# Shaping a minibinder for propanediol dehydratase

A proline flanked by two arginines marks one end of this site on the propanediol dehydratase medium subunit from Actinomycetes. From there runs a helix, with two loop phenylalanines nearby.

Target: MADRTITFTGETAAQPGTRSDEVVLGISPAFADFFSQTIIGLSHADVIRQILAGIEEQEVTARCIRVRHSSDLAVVAHTAAKLSGSGIGIGILSRGTSMIHQRDLPRLSSLELFPQSPLMTLETYRSIGSNAAQYAKGESPEPVPTLNDQMARPRWQAKAALLHLKETEQIRKQAKPVEVVAEFAQPSGALGS

Starting binder: GEEKRRRKIEVLELIIKFMKEEFDFQLKQYLRNPKISFKEFLDYIKKNLIKEFIQNIKYLLRD

All structures and shifts in binding here are computed, with no measurement to confirm them. Each round changes the parent sequence, meaning the best binder so far. F34, F35 and residues from R153 onward belong to the target; all others named belong to the binder.

## Round 1

Problem: Binder E22 and E52 form salt bridges with target R153 and R155, respectively, while Q26 has no regular partner. What does E22→R/Q26→M/E52→M do?

Solution: Predicted binding is reduced, and the variant cannot be placed reliably. Removing two acids and adding a positive charge near the arginines is the likely cause.

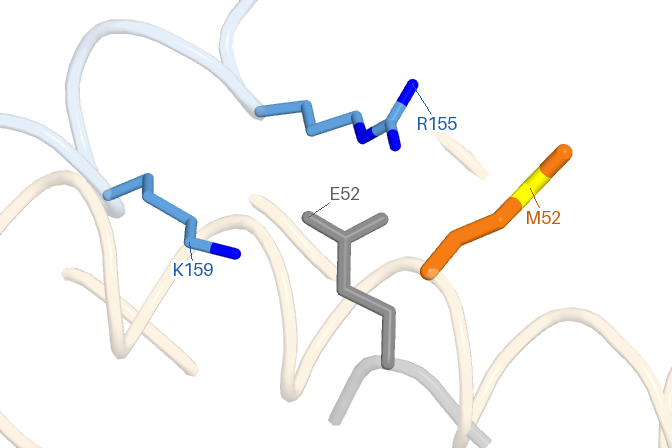
E52→M overlaid on the parent's pose near R155 and K159, with the old side chain gray, the new one orange and target residues blue. Dashes in these pictures mark polar contacts in a single prediction; the text counts only contacts that most of the models share.

## Round 2

Problem: F18 lies against P154, Q157 and A158, and E52 pairs with R155. How does F18→Y/E52→Y fare?

Solution: The variant is predicted to bind worse, and its position is uncertain. Either burying a hydroxyl or losing the salt bridge could be responsible.

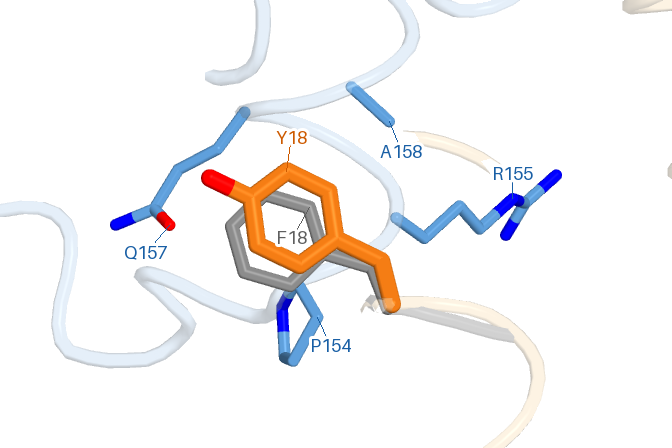
F18→Y overlaid on the parent's pose beside P154, Q157 and A158.

## Round 3

Problem: L14 touches A158, which F18 also covers along with P154 and Q157. What follows from L14→F/F18→M?

Solution: Computed binding goes up sharply, and this becomes the parent sequence. F14 spans Q157, A158 and A161, M18 keeps the old ring's partners, and E22 gains a hydrogen bond to the R155 backbone. A ring suits the flat surface left by alanines, and flexible methionine may help it settle, though neither change is tested alone.

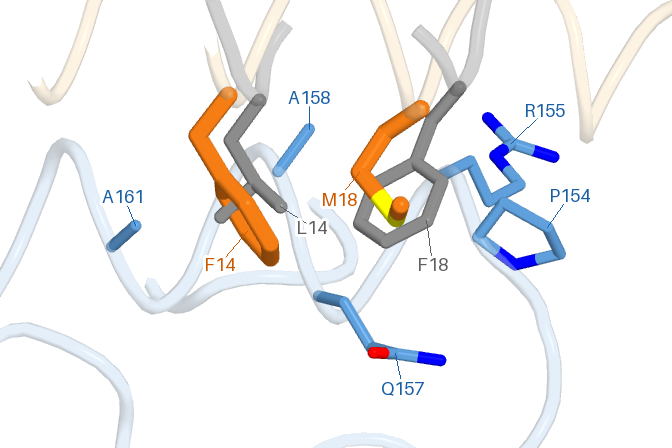
L14→F/F18→M with P154, Q157, A158 and A161.

## Round 4

Problem: F25 rests on R153 and N56 on L162, while Q29 makes no lasting contact. What is the effect of F25→L/Q29→E/N56→Y?

Solution: Predicted binding is improved, so all three carry forward. L25 meets P154, E29 forms a salt bridge with R153, and Y56 covers A158, K159 and L162. The added charge pair and broader packing probably outweigh the contacts that Y59 and R62 lose with F34.

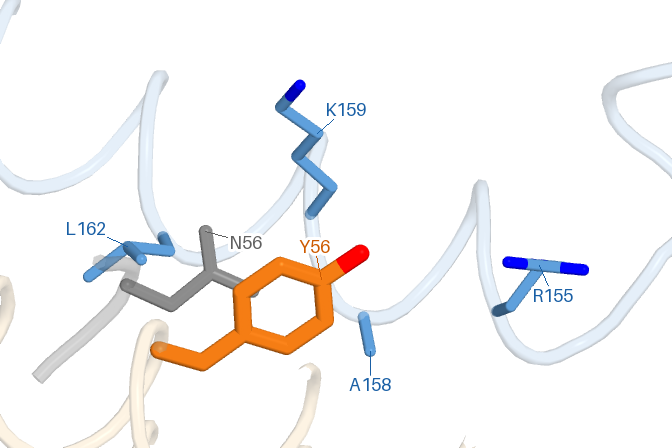
N56→Y with A158, K159 and L162.

## Round 5

Problem: Y59 contacts L162 and K166, with a backbone hydrogen bond to the latter. Does Y59→L help or hurt?

Solution: The change is predicted to improve binding and is kept. L59 reaches F34 and F35 as well as L162 and K166, and R62 returns to F34, hydrogen-bonding to its backbone. Compact, nonpolar leucine seems to fit this hydrophobic corner better than tyrosine.

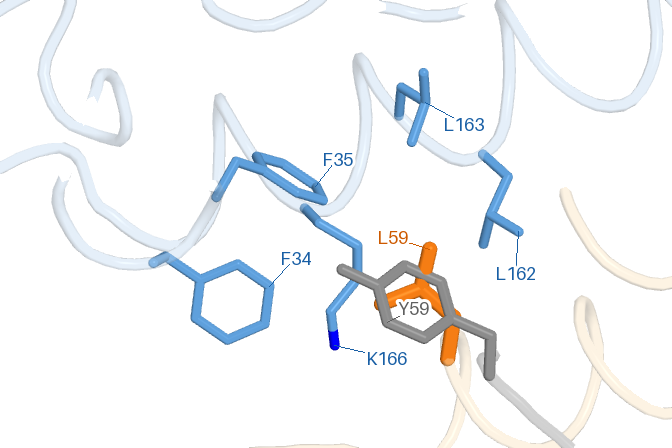
Y59→L among F34, F35, L162 and K166.

## Round 6

Problem: E21 touches P154, L59 sits among F34, F35, L162 and K166, and R62 hydrogen-bonds with F34 and K166. What happens with E21→L/L59→Y/R62→V?

Solution: Computed binding goes down. L21 still meets P154, but neither Y59 nor V62 reaches the phenylalanine loop. Losing that hold is the probable cause, consistent with round 5.

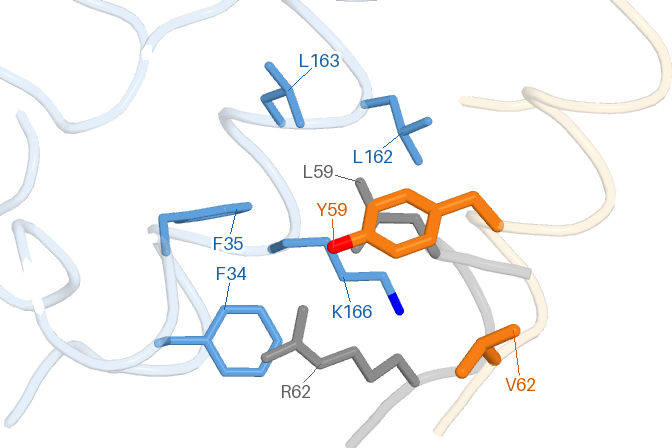
L59→Y/R62→V near F34, F35, L162 and K166.

## Round 7

Problem: E22 pairs with R153 and bonds to the R155 backbone, L60 contacts L162 and K166, and D63 grazes F34. How does E22→Y/L60→F/D63→Y compare?

Solution: It is predicted to bind far worse, and no dependable arrangement emerges. Tyrosine cannot replace the E22 salt bridge, though the other two rings may also interfere.

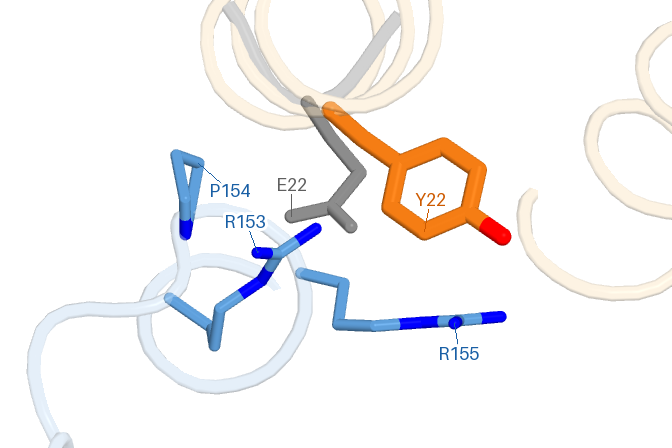
E22→Y overlaid on the parent's pose beside R153, P154 and R155.

## Round 8

Problem: L25 meets P154, and Y56 covers A158, K159 and L162. Y56 and R62 also bond to the backbones of R155 and F34, respectively. What does L25→W/Y56→M/R62→F do?

Solution: The set is predicted to impair binding. M56 and F62 preserve the packing but lose those hydrogen bonds, while W25 shifts to R153 and E29 loses its salt bridge there. Nonpolar contact apparently cannot make up for these polar links.

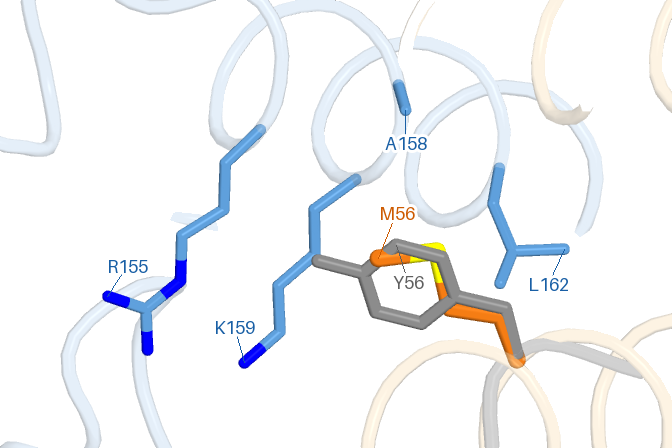
Y56→M with R155, A158, K159 and L162.

## Round 9

Problem: Y56 stretches across A158, K159 and L162 to the R155 backbone. What comes of Y56→D?

Solution: Predicted binding is reduced. D56 gains a salt bridge with K159 and still touches L162, but loses A158 and the backbone bond, while I15 and M19 lose contacts too. The ring's reach seems worth more than this charge pair.

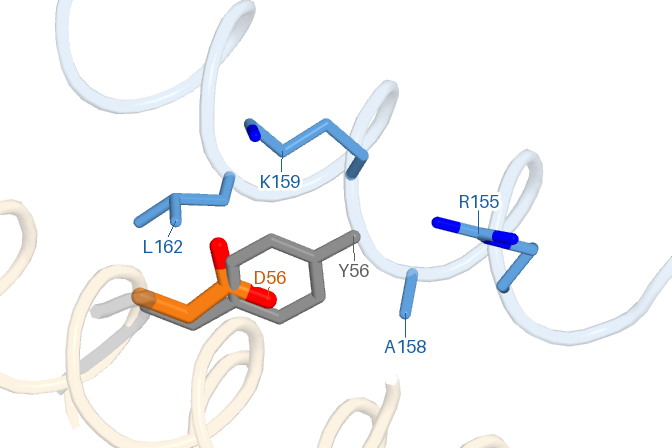
Y56→D with R155, A158, K159 and L162.

## Round 10

Problem: Q26 brushes R153, Y56 lies along the target helix, and R62 holds F34. How does Q26→R/Y56→N/R62→K fare?

Solution: The variant is predicted to bind worse. R26 brings positive charge near R153 and R155, N56 touches only L162, and K62 lacks the F34 backbone bond. Repulsion and lost contacts may both contribute.

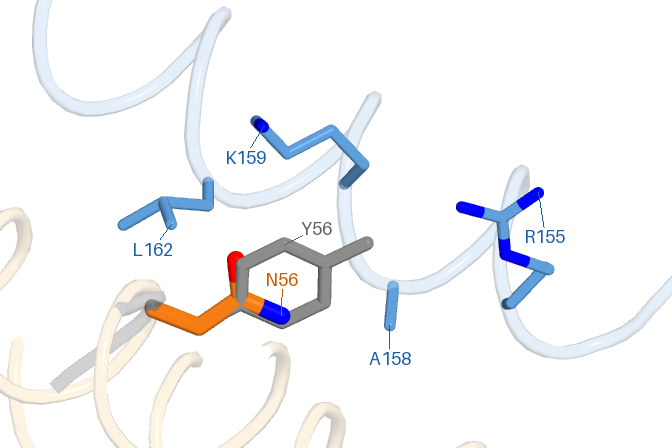
Y56→N with R155, A158, K159 and L162.

## Round 11

Problem: R7 skims L165, E22 engages R153, P154 and R155, and L59 nestles beside F34 and F35. What is the effect of R7→Y/E22→T/L59→I?

Solution: Computed binding goes down steeply, leaving no trustworthy model of the contacts. Short, neutral threonine probably cannot do the work of E22, but the other changes may share the blame.

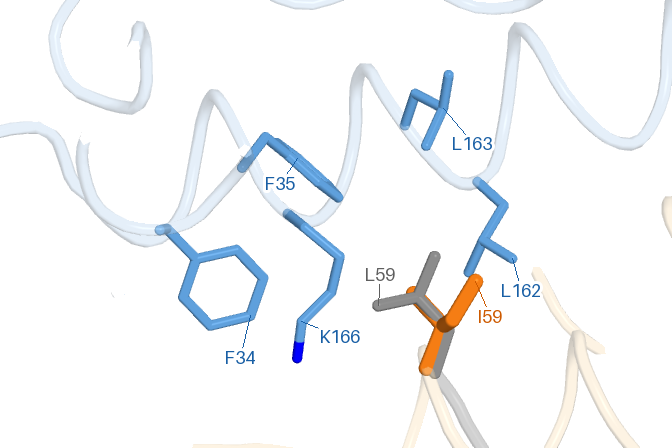
L59→I overlaid on the parent's pose among F34, F35, L162 and K166.

## Round 12

Problem: K4 leans against E169 at the edge of the site. What does K4→I do?

Solution: Predicted binding is essentially unchanged, and the parent sequence keeps K4. I4 finds no steady partner, suggesting that the original contact contributes little.

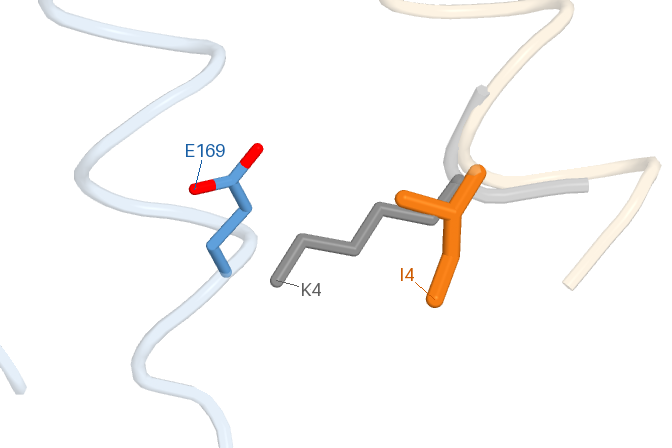
K4→I near E169.

## Round 13

Problem: Y56 bonds to the backbone of R155, and R62 to that of F34. What follows from Y56→D/R62→K?

Solution: The pair is predicted to impair binding. D56 again pairs with K159 and K62 stays against F34, but both bonds disappear. Given round 9, the aspartate alone could explain the decline.

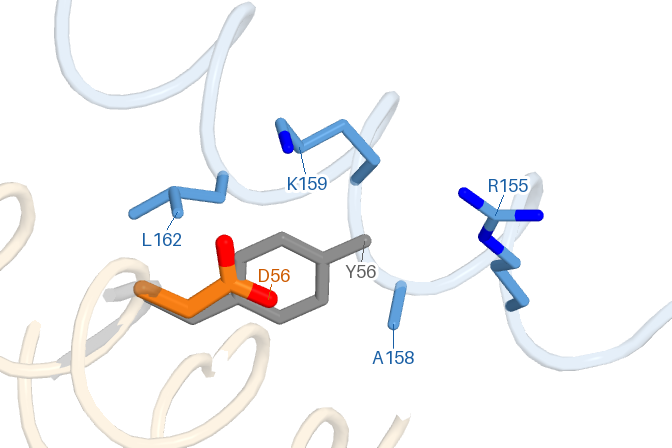
Y56→D beside R155, A158, K159 and L162.

## Round 14

Problem: I15 touches A158 and L162, E22 links R153 and R155, and L59 meets the phenylalanine loop. How does I15→W/E22→Q/L59→Y compare?

Solution: Predicted binding is greatly reduced, and the binder's placement is unresolved. Glutamine lacks the acid's charge, tryptophan may crowd the interface, and Y59 undoes round 5, so all three are suspects.

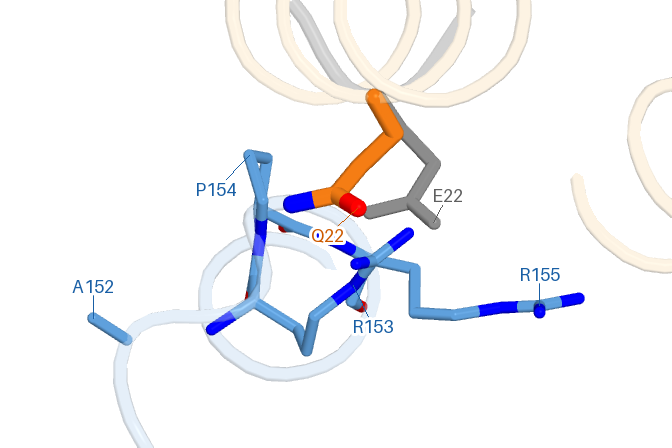
E22→Q overlaid on the parent's pose beside R153, P154 and R155.

## Round 15

Problem: K8 sits near the similarly charged K166, while R32 and L61 have no stable target contact. What happens with K8→R/R32→E/L61→F?

Solution: The variant is predicted to bind better and becomes the parent sequence. R8 remains near K166 but now touches L165 and forms a salt bridge with E169, while E32 and F61 find no steady partners. Arginine's reach is a plausible explanation, though indirect effects of the other changes cannot be excluded.

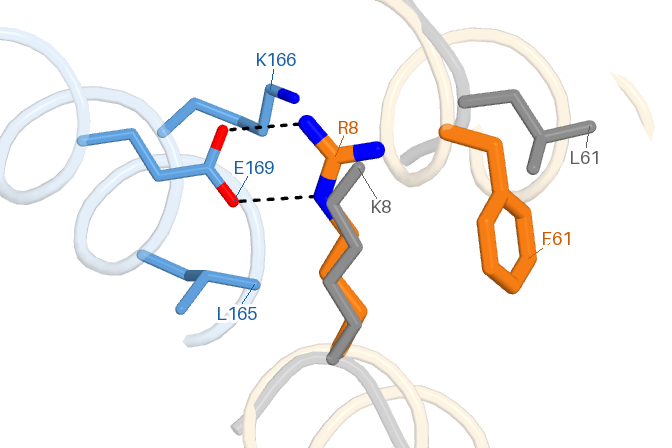
K8→R/L61→F with L165, K166 and E169.

## What this target wants

The best design combines rounds 3, 4, 5 and 15 and is predicted to bind far better than the start.

Final binder: GEEKRRRRIEVLEFIIKMMKEEFDLQLKEYLENPKISFKEFLDYIKKNLIKEFIQYIKLLFRD

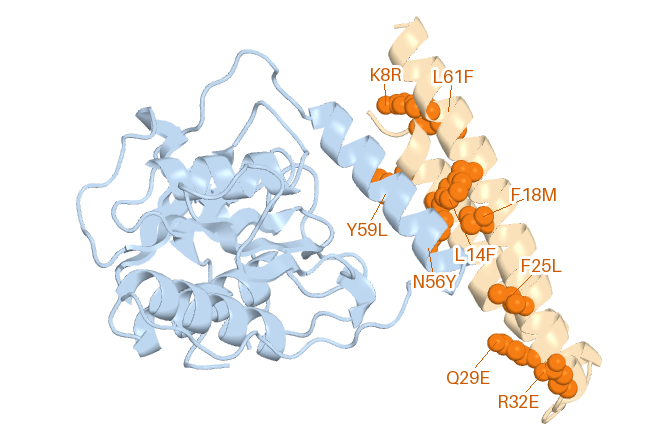
The final complex, with the target pale blue, the binder pale orange and side chains that differ from the start as orange spheres.

The predictions favor acids at binder positions 22, 29 and 52, facing target R153 and R155. Along the target helix, they favor the nonpolar pairing of F14 and M18, plus a tyrosine at 56 for broad coverage. At the far end, they favor compact leucine at 59 against F34 and F35, with arginines at 62 beside F34 and at 8 beside E169.

They disfavor aspartate at 56 and tyrosine at 59, both isolated by single changes. On the less direct evidence of combined changes, it also seems best to avoid other smaller residues at 56, positive charge near the target's arginines, and especially replacing E22, whose loss accompanies reduced predicted binding every time.